# Reading a minibinder interface on a tail assembly chaperone

A tryptophan on a helix of the Ancylobacter tail assembly chaperone is the landmark of this site, which a 67-residue minibinder meets with two helices. All structures and binding outcomes here are computed predictions, and none is an experimental measurement.

Target sequence: MPIMDQLHTAQAATIPMVRVRHGSVVFDIDSLDEALAFATAHPHPGGAYEEMLRLLRGATDPEDVAEAGHAFQWWAEATNLVAGPVRC

Starting binder: SVEDLSDSELINIAHSGMWADIRRARSELKAAGQGDLDPIYEAFDEISKKYMALLREAIEIKREAKQ

The two are predicted to dock like this:
């Protein structure tokens, strides 16, 4: 089981869900791995993006995970990638 | 001058301020012995709303300056 050290099976790998859009496709992102995959597919210039990537790659304990997930959510919203549900 | 900055530059400025506040809030909650994630998410949400509002205002000032 050499990959167990890489697997964050507790809450450390789970983040509050963020719904994001790429073109016409919507993704529900609720883990650091999904957030990192989406972010690397949608690069933006600047330190906010690079710091978010650093956090996503480096998070190990639950508070780091919360911080990284929040950085992704803020970045996605700031760059207009959030696919917010419209409610009437 | 906000009028000369790109949207990406404004995002980076707002993010830098937000990050400093988030790190401070996290440190304070940790020092208080808070182990639950809910208060951490609530603090982060409050801070992120503050900086999102500042970012949106700065973008609006920039767009108005192009008249």
């Amino acid at each position: 089981m050499p990959i167990m050290d890489q697997l964050h099976t507790a809450q450390a790998a789970t983040i509050p869900m963020v719904r994001v859009r790429h073109g016409s496709v919507v993704f529900d992102i609720d883990s650091l791995d999904e957030a990192l995959a989406f972010a690397t597919a949608h690069p933006h210039p600047g330190g906010a993006y690079e710091e978010m990537l650093r956090l996503l790659r480096g998070a190990t304990d639950p508070e780091d995970v919360a911080e990284a997930g929040h950085a992704f959510q803020w970045w996605a919203e700031a760059t207009n990638l959030v696919a917010g549900p419209v409610r009437c | 001058s906000v009028e000369d900055l790109s949207d990406s530059e404004l995002i980076n400025i707002a993010h830098s301020g937000m990050w400093a506040d988030i790190r401070r809030a996290r440190s304070e909650l940790k020092a208080a012995g808070q182990g639950d994630l809910d208060p951490i998410y609530e603090a982060f949400d409050e801070i992120s709303k503050k900086y999102m509002a500042l970012l949106r205002e700065a973008i609006e000032i920039k767009r108005e300056a192009k008249q």

The target's Trp74 shares its helix with Ala78, His70 and an acidic stretch around Glu63 and Glu67. Each variant is compared with the parent sequence, meaning the best design so far.

## L55M

Q: Binder Leu55, on helix 2, rests against target Trp74 and Ala78. What does L55M do?

A: The variant is far less likely to bind, by the model, and has no reliable placement. Methionine is also hydrophobic, so leucine's branched shape may matter.

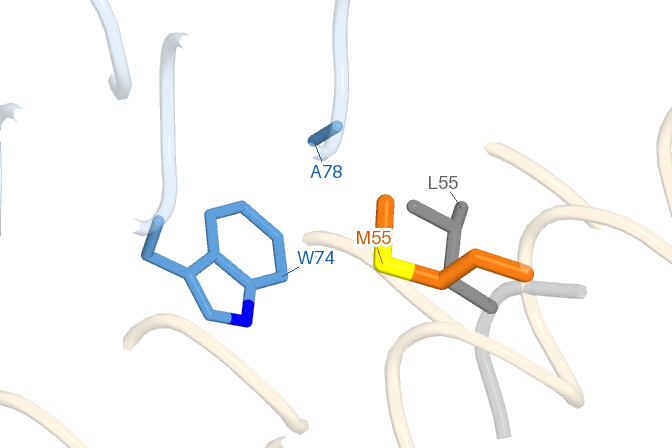
L55M is overlaid on the parent pose near target Trp74 and Ala78, with the old side chain gray, the new orange and the target blue. Each close-up shows one of several predicted models, with close polar atoms joined by dashes; some don't hold up in repeat predictions, and the text doesn't count them.

## I11K and K30R

Q: On binder helix 1, Ile11 touches target Trp74 and Ala78, while Lys30 forms a salt bridge with target Glu63. How do I11K and K30R fare?

A: The calculation strongly disfavors them and leaves the complex uncertain. K30R preserves charge, so a lysine in a nonpolar patch is the likelier cause, though neither substitution is tested alone.

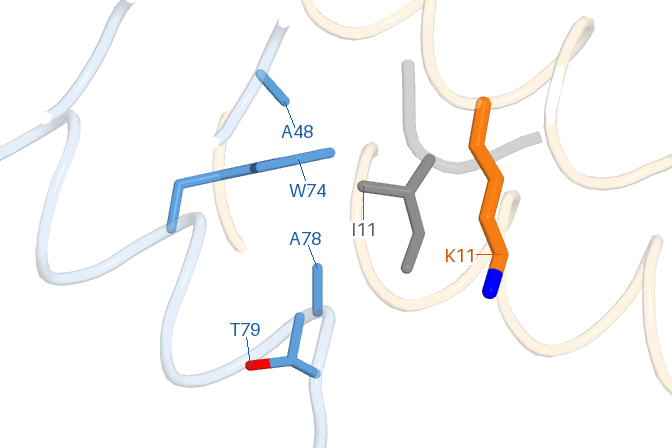
I11K is overlaid near target Ala48, Trp74, Ala78 and Thr79.

## L37F and Y41F

Q: On binder helix 2, Leu37 meets target Pro62 and Glu63, and Tyr41 meets target Pro16 and Ala66. What if both become phenylalanine?

A: Binding is much less likely, by the model, and no dependable pose emerges. A ring at 37 might crowd the target, but the lost hydroxyl at 41 could also contribute.

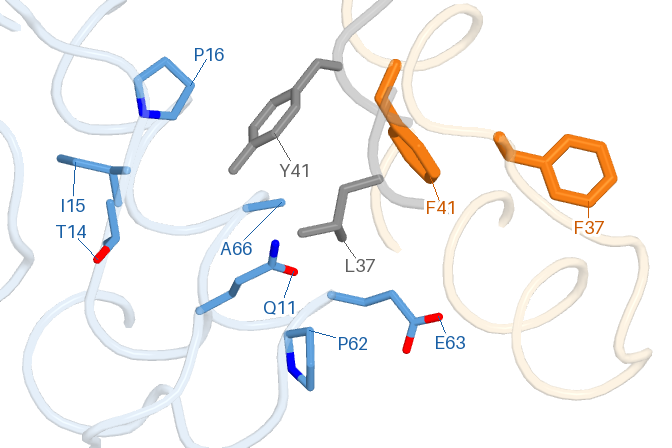
L37F and Y41F are overlaid near target Pro16, Pro62, Glu63 and Ala66.

## Y51F and L55G

Q: Binder Tyr51 grazes target Trp74, a helical turn from where binder Leu55 covers that ring and target Ala78. What follows from Y51F with L55G?

A: This pair is heavily disfavored by the calculation, with contacts unresolved. Glycine removes a packing side chain and may loosen the helix, although its share cannot be separated.

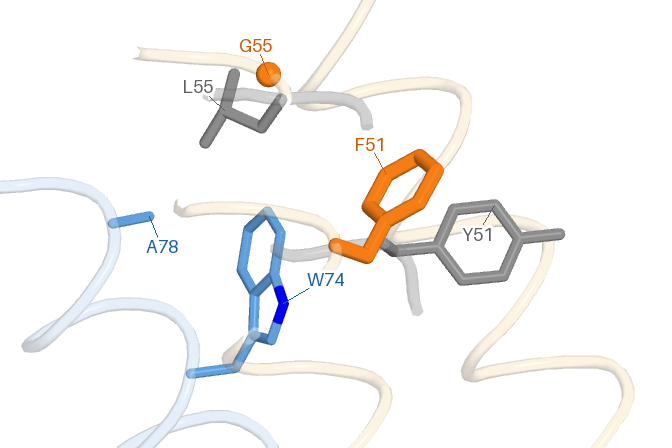
Y51F and L55G are overlaid beside target Trp74 and Ala78.

## D45T and Y51F

Q: Binder Asp45 and Tyr51, both on helix 2, brush target His70 and Trp74 respectively. What is the effect of D45T with Y51F?

A: By the model, the variant is far less likely to bind and cannot be placed with confidence. Such faint original contacts do not explain the drop.

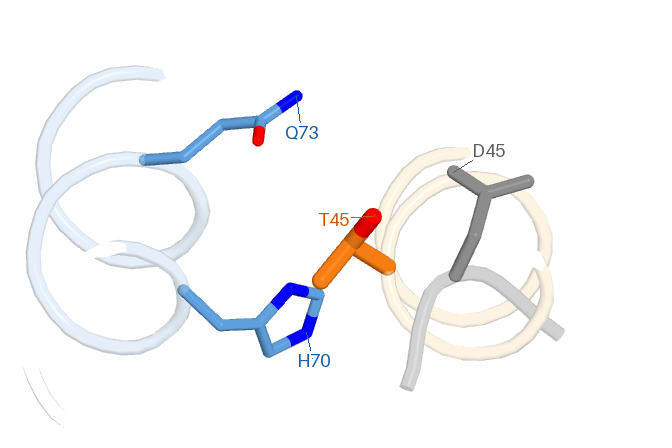
D45T is overlaid beside target His70 and Gln73.

## Y51F and M52L

Q: Binder Met52 lies against target Trp74, Glu77 and Ala78, while its neighbor Tyr51 skims the tryptophan. How does Y51F with M52L compare?

A: It is strongly disfavored by the calculation, which settles on no clear arrangement. Leucine may lack methionine's reach, but Y51F, present in the two preceding variants too, could be responsible.

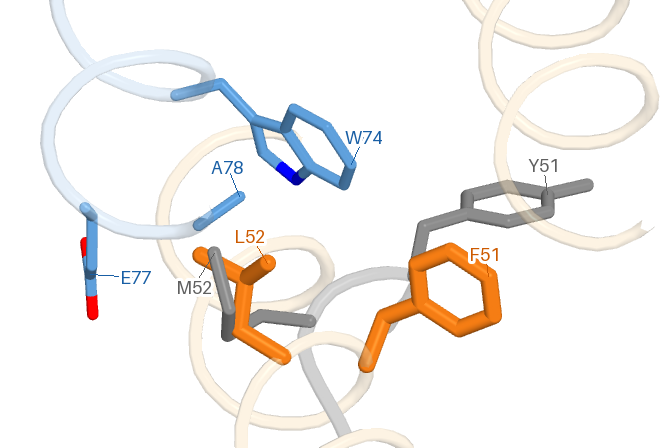
Y51F and M52L are overlaid near target Trp74, Glu77 and Ala78.

## Y51N and L55P

Q: Binder Tyr51 sits at the edge of target Trp74, and binder Leu55 contacts both that ring and target Ala78. What about Y51N with L55P?

A: The model makes binding far less likely and offers no trustworthy pose. Proline lacks a backbone amide hydrogen and plausibly distorts helix 2, whatever asparagine adds.

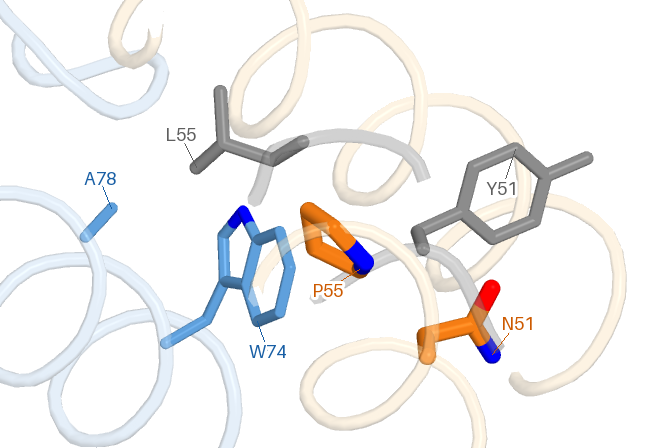
Y51N and L55P appear with target Trp74 and Ala78.

## A14L and Y51Q

Q: Binder Ala14 presses on target Trp74 from helix 1, while binder Tyr51 touches it lightly. What do A14L and Y51Q bring?

A: The calculation disfavors them by a wide margin, and the geometry is uncertain. Leucine may not fit where alanine does, though Y51Q clouds that inference. The starting design remains the parent sequence.

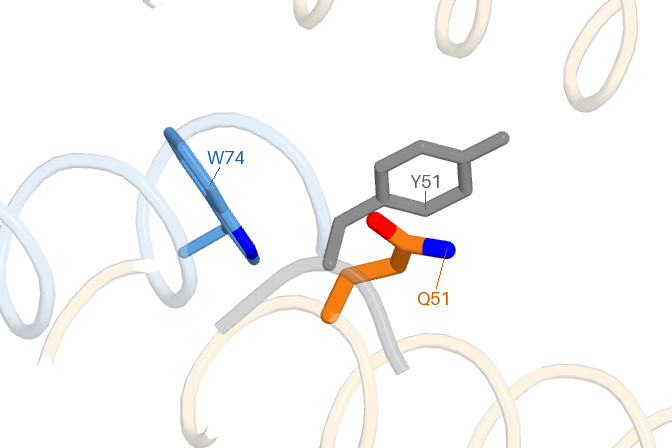
Y51Q is overlaid beside target Trp74.

## N12D

Q: Binder Asn12, on helix 1, touches target Gly46 and hydrogen-bonds to the backbone of target Gly47 and Ala48. What does N12D do?

A: The variant is more likely to bind, by the model, and becomes the parent sequence. Asp12 keeps the same contacts. A target helix begins here, and its free backbone amides probably suit a negative charge better than a neutral side chain.

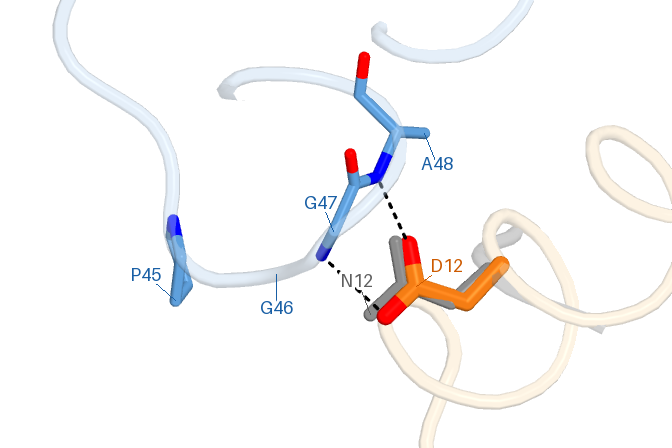
N12D appears with target Pro45, Gly46, Gly47 and Ala48.

## W19M and Y41V

Q: In this parent sequence, binder Trp19 on helix 1 touches target Glu51, and binder Tyr41 touches target Pro16, Ala66 and His70. How do W19M and Y41V fare?

A: The calculation favors the pair, and both carry forward. Met19 lies against target Leu55 and Glu67, while Val41 only skims target Ala66 and His70. Binder Arg23 gains a salt bridge to target Glu51 and loses its packing against Glu67. A flexible methionine may make room for that bridge, but neither substitution can be credited alone.

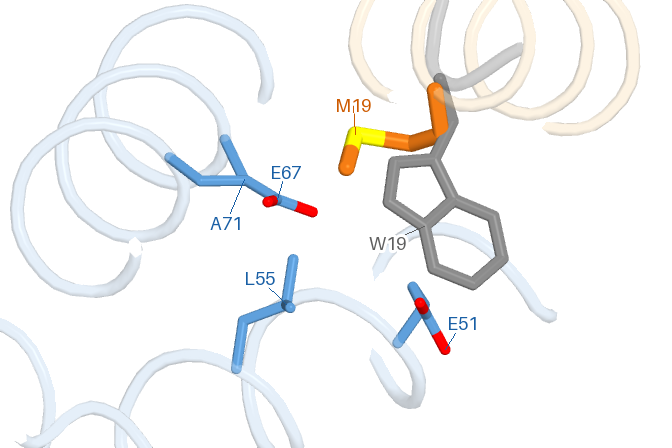
W19M appears with target Glu51, Leu55, Glu67 and Ala71.

## H15F and I22M

Q: On binder helix 1, His15 contacts target Ala48, Glu51 and Trp74, and Ile22 contacts target Glu67. What happens with H15F and I22M?

A: Binding becomes more likely, by the model, and both join the parent sequence. Phe15 keeps histidine's partners and adds target Met52 and Ala71. Met22 shifts to target His70, and binder Arg26 stops packing against target Asp64. Phenylalanine may fill a largely nonpolar hollow better, although Met22 could contribute too.

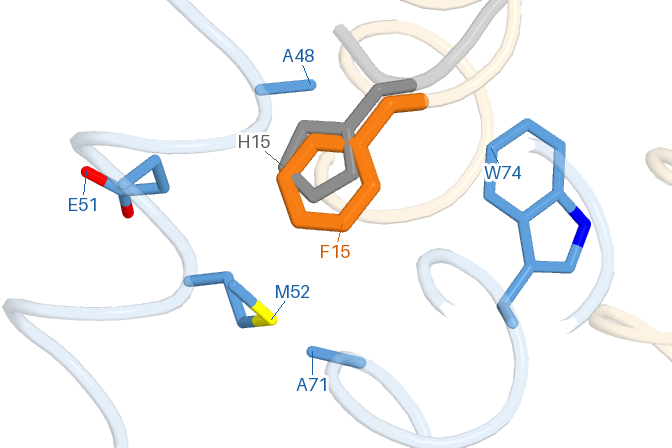
H15F appears among target Ala48, Glu51, Met52, Ala71 and Trp74.

## F44Y and Y51H

Q: Binder Phe44, on helix 2, lies across target Ala66, Glu67 and His70, and binder Tyr51 now rests on target Trp74. What about F44Y with Y51H?

A: The variant is about as likely to bind, by the model, so the parent sequence stays. Tyr44 keeps the same partners, suggesting room for a hydroxyl, while His51 scarcely reaches the tryptophan. Target Glu67 gains contact with binder Met22 but loses its salt bridge to binder Arg26.

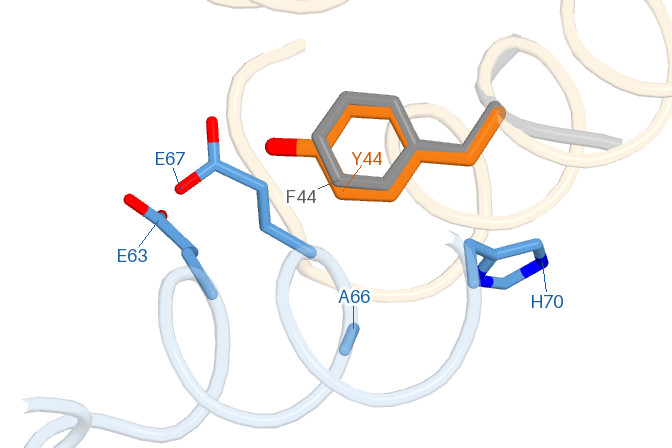
F44Y appears with target Glu63, Ala66, Glu67 and His70.

## L55S

Q: Binder Leu55 still sits against target Trp74 and Ala78. How does L55S compare?

A: The calculation strongly disfavors it and yields no credible pose. Small, polar serine probably cannot replace leucine's hydrophobic packing.

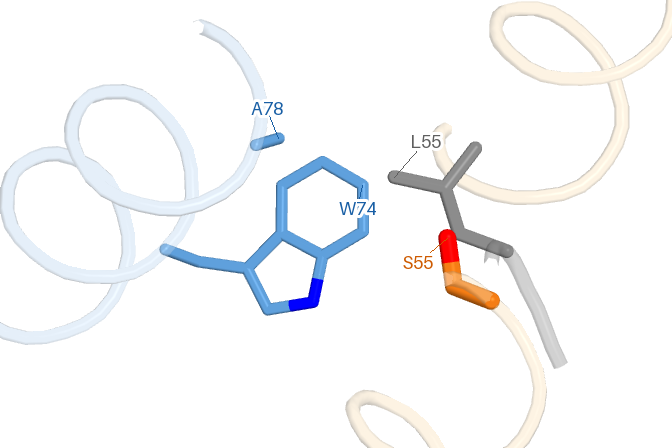
L55S is overlaid beside target Trp74 and Ala78.

## S48N and R56A

Q: On binder helix 2, the Ser48 backbone hydrogen-bonds to target Trp74, and Arg56 forms a salt bridge with target Glu77. What follows from S48N with R56A?

A: The variant is less likely to bind, by the model. Asn48 touches target His70 and Trp74 and hydrogen-bonds to the His70 backbone, while Ala56 just brushes target Leu81. Binder Asp7 and Ile11 gain contacts elsewhere, but the lost salt bridge or altered hydrogen bonding may outweigh them.

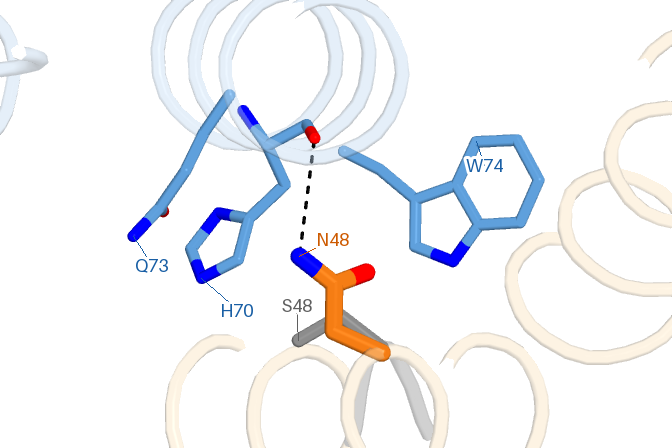
S48N appears with target His70, Gln73 and Trp74.

## D45T and L55A

Q: Binder Asp45 now hydrogen-bonds to target His70, and binder Leu55 spans target Trp74 and Ala78. What do D45T and L55A do?

A: They are disfavored by the calculation, despite new contacts from binder Asp7, Ile11 and Met22. Thr45 keeps the hydrogen bond, whereas Ala55 touches Trp74 but no longer Ala78. That points to the shorter side chain at 55 as the likelier cause.

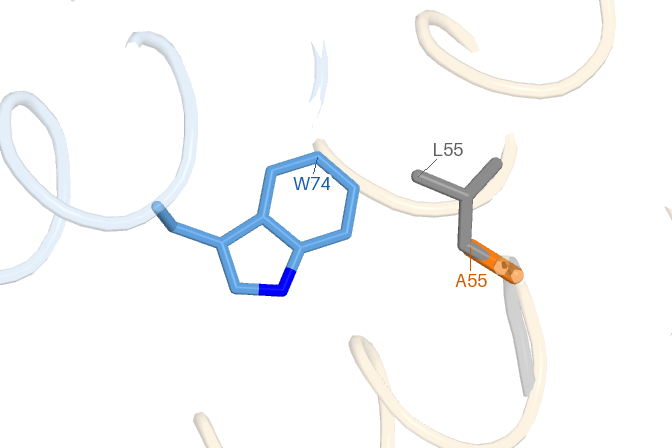
L55A appears beside target Trp74, with the old binder laid onto the new pose.

## I40V and D45A

Q: Binder Ile40, on helix 2, touches target Glu63, and binder Asp45 bonds to target His70. How do I40V and D45A fare?

A: The calculation rates them about level with the parent sequence, which is kept. Val40 still reaches Glu63, Ala45 hardly meets His70, and binder Arg26 and Lys30 lose salt bridges to target Asp61 and Glu63 respectively. These polar links may add little, perhaps because water competes for them.

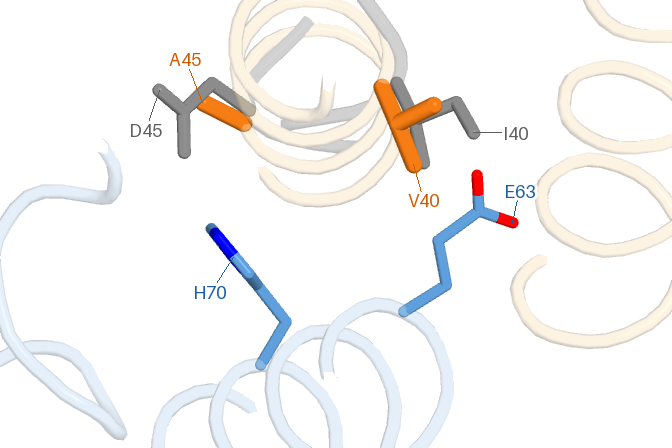
I40V and D45A appear with target Glu63 and His70.

## What this target wants from a binder

The best design overall carries N12D, H15F, W19M, I22M and Y41V. By the model, it is far more likely to bind than the start, and its interface is predicted with confidence.

Final binder: SVEDLSDSELIDIAFSGMMADMRRARSELKAAGQGDLDPIVEAFDEISKKYMALLREAIEIKREAKQ

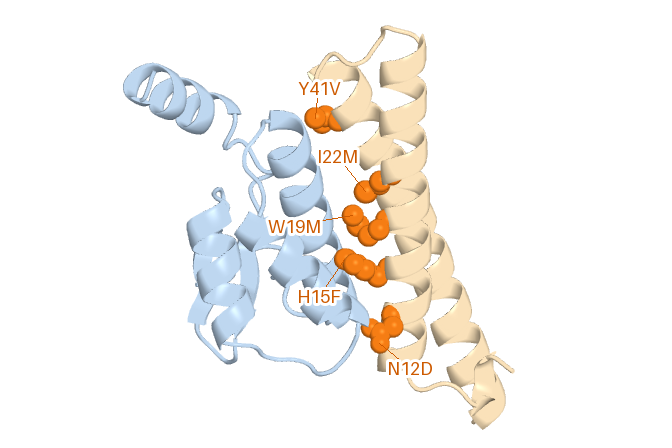
The final complex shows the target in pale blue and the binder in pale orange, with side chains that differ from the start as orange spheres.

The predictions favor a hydrophobic cover over target Trp74 and Ala78, built from binder Ile11, Ala14, Phe15, Met18, Met52 and Leu55. Evidence is clearest for leucine at 55, where every variant with a replacement is disfavored, and for aspartate at 12, facing the start of a target helix. Phe15, Met19, Met22 and Val41 are supported only through paired substitutions.

The favored design also lays an aromatic ring at 44 against target His70, and meets the target's acidic residues with binder Arg23, Arg26, Lys30 and Arg56. Positions 40 and 45 appear to tolerate some trimming. The predictions argue against shrinking binder Leu55 or exchanging it for methionine. Less certainly, since these come in pairs, they discourage charge at 11, extra bulk at 14 or 37, phenylalanine at 51, and S48N with R56A.